# Reading a nanobody's interface with an ABC transporter ATPase

The target is an ABC transporter ATPase from Bacteroidota, possibly a single domain of it: MYVAFENISPSARVWVYQTERLLSSDETAFVGQYLQQQIEQWAAHGAPLLGAFQIIQNRFIIVAADEQQNAASGCSIDASGRWFKELGQHLNISFFDRSIAYFKGDTIETVEMLKIRGLVTSGEITPETPIVNTLVATVAEFQEKWTLPAGESWMARYFKQLV

The starting binder is a 125-residue nanobody: QVQLVETGGGLVQAGGSLRLSCAASGRPIFVFTTAWFRQAPGTEREFVALIDVDGNIKYADSVKGRFVISRDNDKNMAYLQMNSLKSEDTAIYYCGAVNFIFTSGSAAAKGILYWGQGTQVTVSS

Computed backbone of the complex, before any changes:
Amino acid sequence: MYVAFENISPSARVWVYQTERLLSSDETAFVGQYLQQQIEQWAAHGAPLLGAFQIIQNRFIIVAADEQQNAASGCSIDASGRWFKELGQHLNISFFDRSIAYFKGDTIETVEMLKIRGLVTSGEITPETPIVNTLVATVAEFQEKWTLPAGESWMARYFKQLV
Amino acid sequence: QVQLVETGGGLVQAGGSLRLSCAASGRPIFVFTTAWFRQAPGTEREFVALIDVDGNIKYADSVKGRFVISRDNDKNMAYLQMNSLKSEDTAIYYCGAVNFIFTSGSAAAKGILYWGQGTQVTVSS
Repeated sequence: MYVAFENISPSARVWVYQTERLLSSDETAFVGQYLQQQIEQWAAHGAPLLGAFQIIQNRFIIVAADEQQNAASGCSIDASGRWFKELGQHLNISFFDRSIAYFKGDTIETVEMLKIRGLVTSGEITPETPIVNTLVATVAEFQEKWTLPAGESWMARYFKQLV
Repeated sequence: QVQLVETGGGLVQAGGSLRLSCAASGRPIFVFTTAWFRQAPGTEREFVALIDVDGNIKYADSVKGRFVISRDNDKNMAYLQMNSLKSEDTAIYYCGAVNFIFTSGSAAAKGILYWGQGTQVTVSS
């Protein structure tokens, strides 16, 4: 069952998918139509699962499911993963990018985990640099903590050693 | 700590214009959806306008064509240009910020994470 993202419970579970490159306007529209169709038929243990999604900054897809009526299952999680594998094959893009996303000015750049130290040393990432928190697990966490200053995030450890 | 401070309110004659400003501090304004709400005495806060993280803009029907929202990332400011003001526009105007994109034609006040203290707009006839 598809609902608008603003109508799903704040306690709903979320998964974040990240593309390896920016989606075009046409690609974003296609992904949105595809996801709405899949979520309309989304079920757990044979019962409909209430779901929503949001595509933001042409790169991040947040999928939400309301678990209050049905506990999310491994089959339900596997189903959403299969949607993005199918989308990836059709659009020739990965939706499983694990790079760290940060703001350089008002634009988003990505970096592999192993290369973060170099960007901290160069000053490209500072404690005040906004980063995208793809580890949010509920709609409430997404609403509250989607972006964080790097120094107030899991990246805080990279700044303690500079002193 | 994110802080939002509204300025630019005041007394204006009907048909006049005002420009409201929302100064953000603590974090860059471009990481938020920024929205304006207003509250007249004895009413709940009502949605006026928003500009989201992707730059999409939405207006309440009551202000569409008269109000213009904008954002200046370099100054860390959002603006609400109010033209052709009417007596029913009299309210306290609030700037609010949230992390996500609203897909309906409006933003619910309950979803706002950070509020300013508000600025009074009074439209005299």

The site on the target includes helical stretches at Phe5–Asn7 and Phe142–Lys145, strand residues Gln54–Ile56, Phe103, Pro130 and Thr147–Pro149, and loop residues Gln57, Gly105, Asp106 and Trp146. Numbering is sequential along each chain, with no antibody scheme.

All structures and binding outcomes here are computed, not measured. Each variant edits the best design so far and is compared with it, and edits carry forward only where stated.

## CDR1 and CDR3 across the site

Q: With Pro28→Ile in CDR1, is predicted binding tightened or loosened?

A: Greatly loosened, by the look of it. Pro28 rests against target Pro130, whereas the variant has no reliable modelled position. Proline's rigidity may help shape the loop.

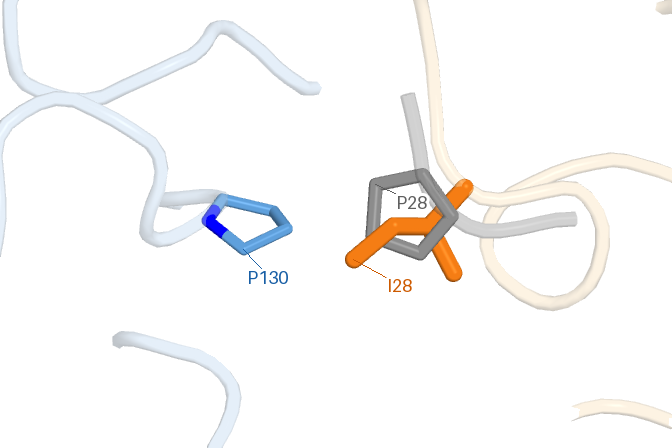
Pro28→Ile beside target Pro130, with the old side chain gray, the new one orange and target residues blue. Dashes in these pictures mark polar contacts in a single prediction; the text counts only contacts that most of the models share.

Q: Should Arg27→Tyr, Phe30→Val, Asp54→Asn and Asn99→Trp together be considered a gain-of-binding variant?

A: No, a large loss is predicted. The original residues hydrogen-bond to target Thr147 (Arg27), Gln57 (Asp54) and Gln143 (Asn99), while Phe30 covers target Phe103, Gly105 and Asp106. The variant cannot be placed with confidence, and no single edit can be blamed.

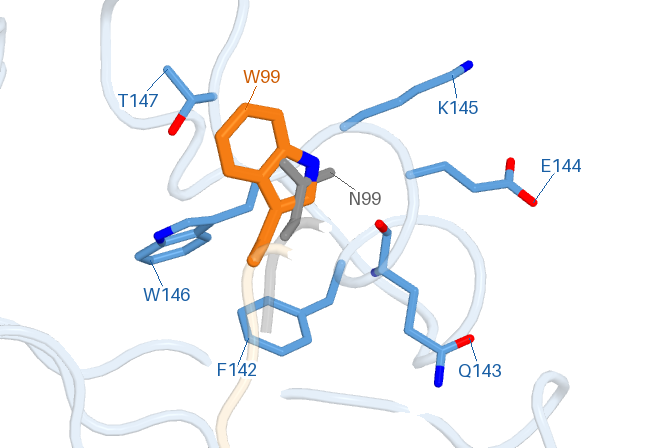
Asn99→Trp with target residues Phe142 through Thr147.

Q: Hypothetically, would Asn99→Trp alone make binding worse or better?

A: Far worse, the prediction says. Asn99 in CDR3 bonds to the backbone of target Gln143 and lies against target Trp146. Tryptophan yields no dependable pose, perhaps because it is too bulky for this polar spot.

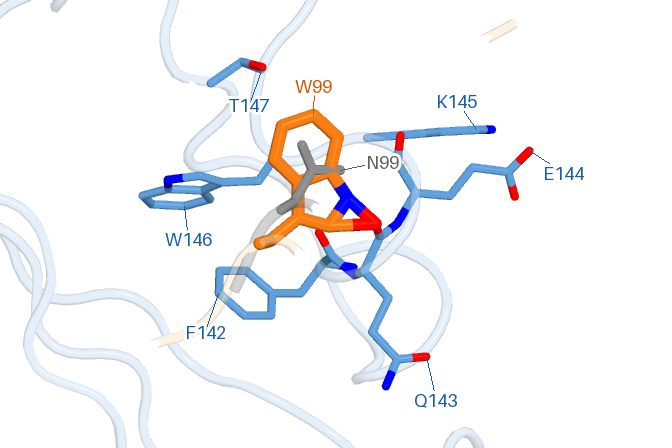
The single edit Asn99→Trp near target Phe142 through Thr147.

Q: Do Arg27→Lys, Phe100→Leu, Thr103→Val and Ser104→Arg tighten or loosen binding?

A: They are predicted to loosen it sharply. The edits remove Arg27's bonding group at target Thr147, Phe100's ring at target Phe142, and two hydroxyls at target Glu6. The pose becomes uncertain, and the individual effects cannot be separated.

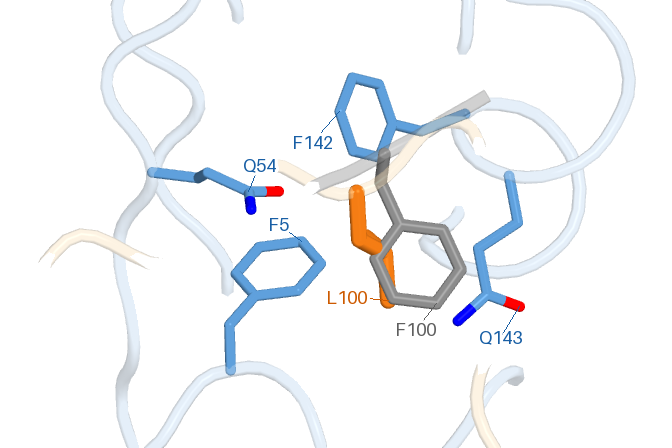
Phe100→Leu with target Phe5, Gln54, Phe142 and Gln143.

Q: Is Phe100→Arg in CDR3 a gain-of-binding variant?

A: No, it loses predicted binding. Arginine still touches target Phe142 and Gln143, but binder residues 103 and 104 lose their backbone hydrogen bonds to target Glu6. A flexible, charged chain probably seats the loop less well than an aromatic ring.

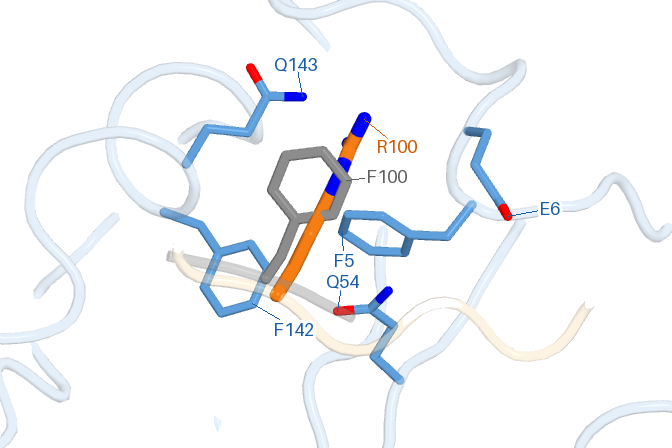
Phe100→Arg with target Phe5, Glu6, Gln54, Phe142 and Gln143.

## CDR1 and the target's strands

Q: Would Val31→Leu make the modelled binding worse or better?

A: Better, and the edit is kept. Both side chains meet target Phe103, Pro130 and Thr147, but the longer leucine may fill this largely nonpolar patch more fully. The gain comes even though binder Pro28 leaves target Pro130 and binder Asn99 leaves target Trp146.

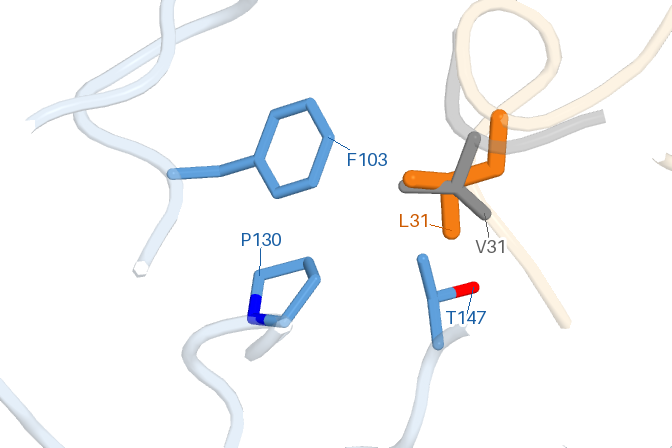
Val31→Leu with target Phe103, Pro130 and Thr147.

Q: With Arg27→Phe, is predicted binding tightened or loosened?

A: Much loosened. Arg27 hydrogen-bonds to both the side chain and backbone of target Thr147. A phenyl ring can do neither, which may explain why no convincing pose emerges.

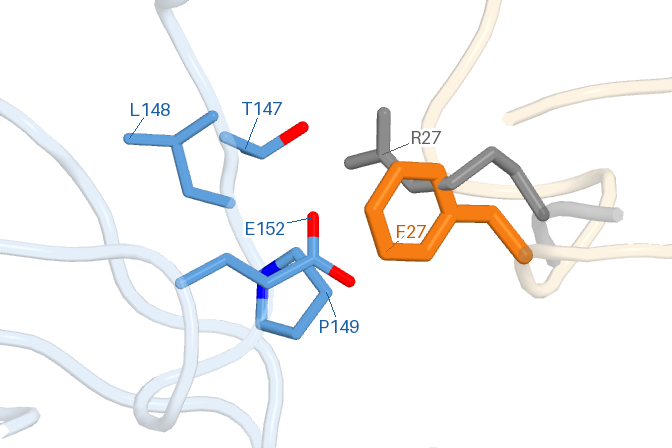
Arg27→Phe with target Thr147, Leu148, Pro149 and Glu152.

Q: Do Phe30→Tyr, Thr34→Ile, Thr103→Ser and Gly111→Asn add up to a gain-of-binding variant?

A: Yes, a gain is predicted, and all four carry forward. Tyr30 keeps the ring's packing and adds a hydrogen bond to the backbone of target Gly105. In CDR3, Ser103 and Asn111 bond to target Glu6, where Thr103 had become marginal and Gly111 made no lasting contact. Position 34 stays off the target. No edit can claim the credit alone.

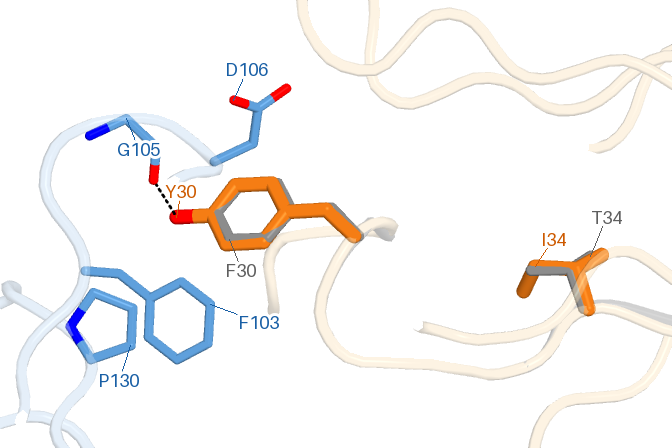
Phe30→Tyr and Thr34→Ile with target Phe103, Gly105, Asp106 and Pro130.

Q: Hypothetically, would Tyr30→Leu make binding worse or better?

A: Worse, as modelled. Leucine still meets target Phe103 and Asp106 but loses both the packing and the hydrogen bond at target Gly105. Nonpolar bulk alone seems insufficient here.

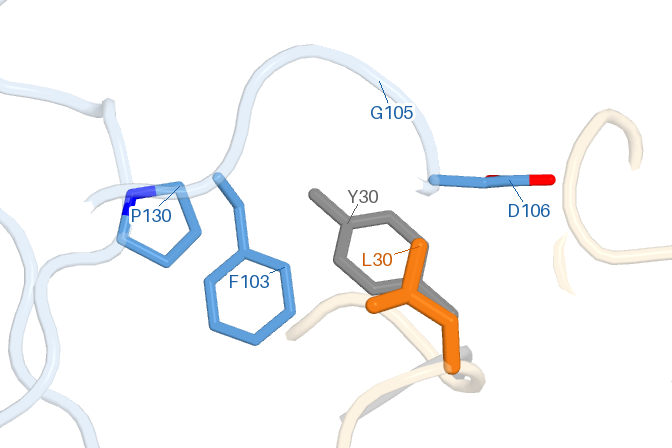
Tyr30→Leu with target Phe103, Gly105, Asp106 and Pro130.

## CDR2 and the loops on either side

Q: Does Val53→Gly in CDR2 tighten or loosen binding?

A: It is predicted to loosen it greatly. Val53 leans on target Ile56, and glycine has no side chain to do so. Binder Ile101 also loses target Ile56, suggesting that the valine supports a small hydrophobic cluster.

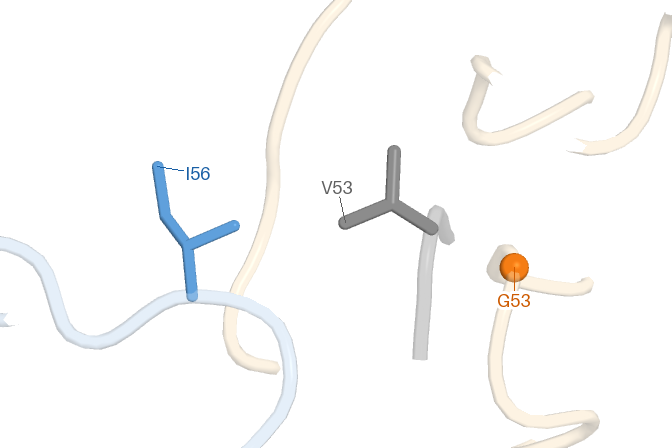
Val53→Gly beside target Ile56.

Q: Should Lys110→Tyr in CDR3 count as a gain-of-binding variant?

A: No, it loses predicted binding. Both residues only graze target Asn7. Binder Phe100 loses contact with target Gln54, but the local contacts do not explain the decline.

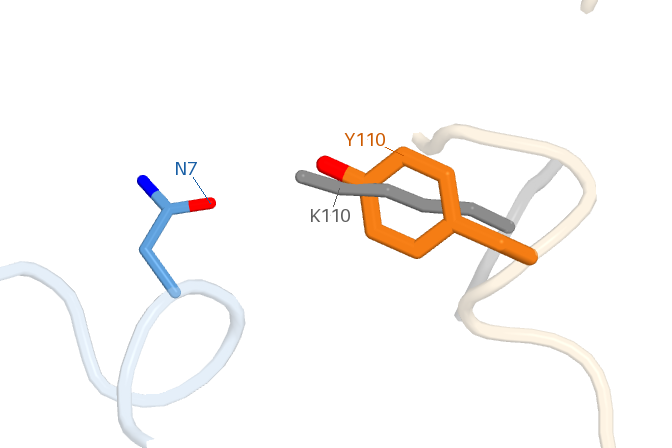
Lys110→Tyr beside target Asn7.

Q: Would Asp54→Thr, Phe100→Asn, Ser104→Arg and Asn111→Lys make predicted binding worse or better?

A: Far worse. The nanobody shifts, and the hydrogen bonds from Asp54 to target Gln57 and from Ser104 and Asn111 to target Glu6 disappear. Asn100 bonds to the backbone of target Phe142 but gives up the ring's contacts with target Phe5, Glu6 and Gln54. Even placing two positive side chains where Glu6 was held does not rescue this combination.

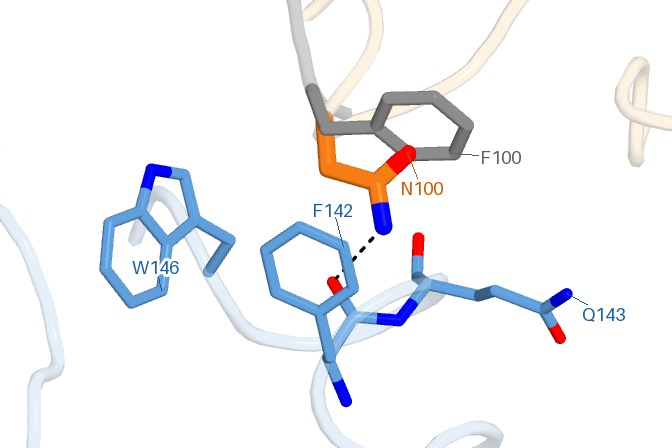
Phe100→Asn with target Phe142, Gln143 and Trp146, the earlier binder overlaid on the variant's pose.

Q: With Leu31→Ile in CDR1, is binding tightened or loosened?

A: Loosened, by the look of the prediction. Isoleucine meets the same target residues, Phe103, Pro130 and Thr147, while binder Val53 loses target Ile56. Like the original valine, isoleucine branches next to the backbone, so leucine's shape may be what suits this patch.

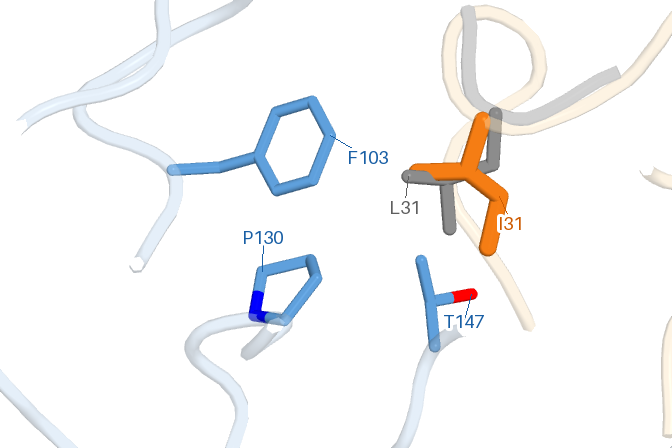
Leu31→Ile with target Phe103, Pro130 and Thr147.

## The flanks of CDR3, and CDR1

Q: Is Val98→Thr in CDR3 a gain-of-binding variant?

A: Yes, it gains predicted binding and is kept. Neither residue holds the target, so the effect is presumably indirect, through the loop's shape. Binder Asn99 now packs against target Phe142 and Trp146, and Asn111's backbone bonds to target Gln143. Some contacts lapse, including binder Val53's with target Ile56.

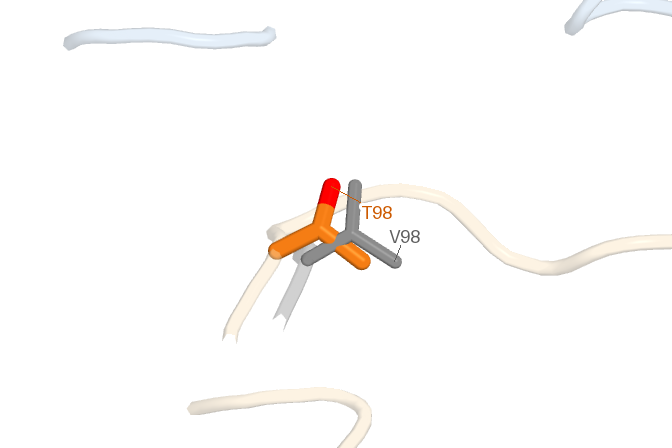
Val98→Thr, with no target residue close enough to be drawn.

Q: Hypothetically, would Tyr30→Pro make binding worse or better?

A: Worse, according to the model. Proline only brushes target Asp106, giving up the packing on target Phe103 and the bond to target Gly105. As with leucine, the lost reach and hydroxyl probably matter.

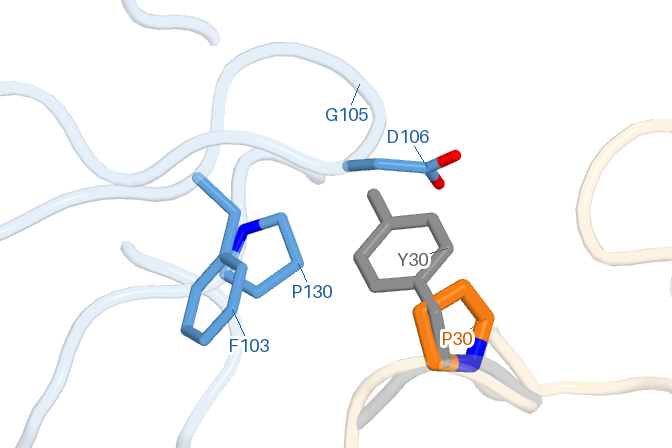
Tyr30→Pro with target Phe103, Gly105, Asp106 and Pro130.

Q: Does Asn99→Lys tighten or loosen predicted binding?

A: It loosens it. Lysine reaches target Thr147 for a new hydrogen bond but forfeits those to the backbone of target Phe142 and Gln143. Taken with the tryptophan result, this suggests that a compact amide fits best.

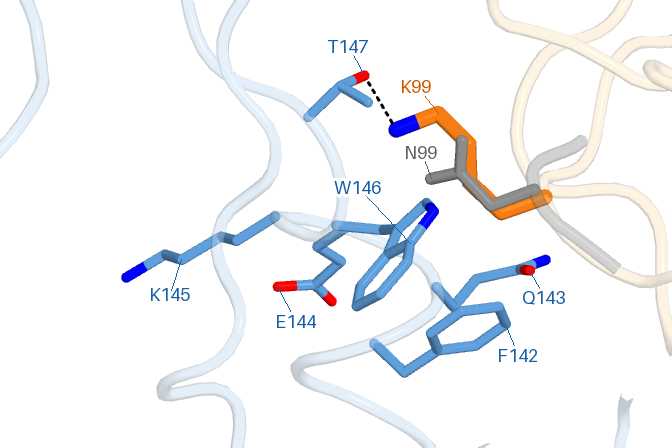
Asn99→Lys with target Phe142 through Thr147.

Q: Should Lys110→Asn be considered a gain-of-binding variant?

A: No, predicted binding is about unchanged, and lysine stays. Lys110 skims target Glu6, Asn7 and Gln143, and asparagine skims only Gln143, so there seems little to lose.

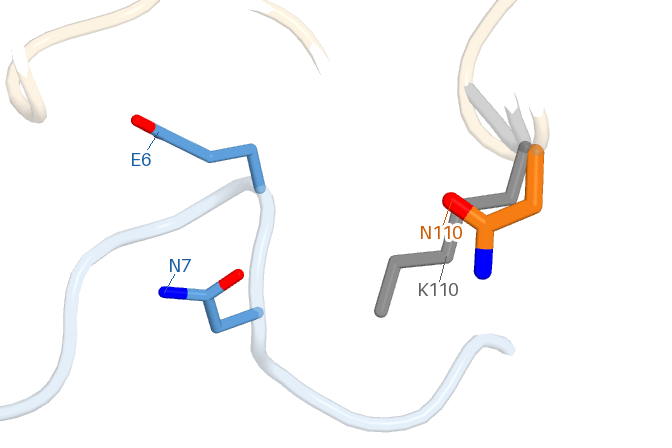
Lys110→Asn with target Glu6 and Asn7.

## The assembled interface

The best design overall carries Phe30→Tyr, Val31→Leu, Thr34→Ile, Val98→Thr, Thr103→Ser and Gly111→Asn. It is predicted to bind far better than the start, with a confidently modelled interface.

Its sequence is: QVQLVETGGGLVQAGGSLRLSCAASGRPIYLFTIAWFRQAPGTEREFVALIDVDGNIKYADSVKGRFVISRDNDKNMAYLQMNSLKSEDTAIYYCGATNFIFSSGSAAAKNILYWGQGTQVTVSS

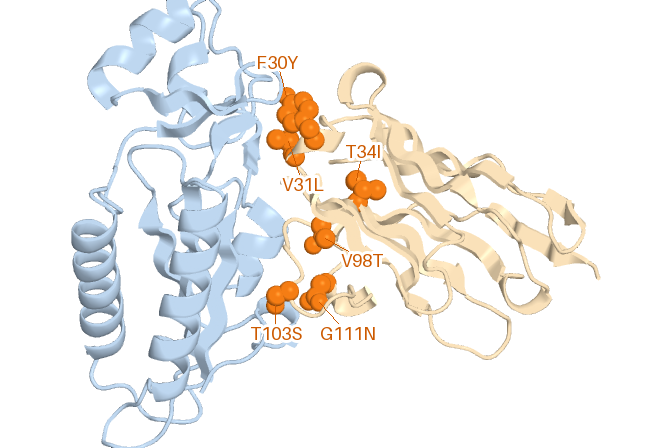
The final complex, with the target pale blue, the binder pale orange and side chains that differ from the start as orange spheres.

## What this target wants

In CDR1, the predictions favor Arg27 bonding to target Thr147, proline at 28, Tyr30 reaching target Phe103 and Gly105, and Leu31 on the patch around target Pro130. In CDR2, they favor keeping a nonpolar side chain at 53, with Asp54 bonding to the backbone of target Gln57.

In CDR3, they favor threonine at 98, a small amide at 99 for the backbone of target Phe142 and Gln143, and an aromatic ring at 100 between target Phe5 and Phe142. Binder Ile101 lies along target Gln54 and Ile56, while the small polar Ser104 and Asn111 engage target Glu6, though these three were never tested singly.

The predictions argue against a phenyl ring at 27, isoleucine at 28 or 31, leucine or proline at 30, glycine at 53, large residues at 99, arginine at 100 and tyrosine at 110. The favored changes are mostly modest ones that preserve the existing anchors.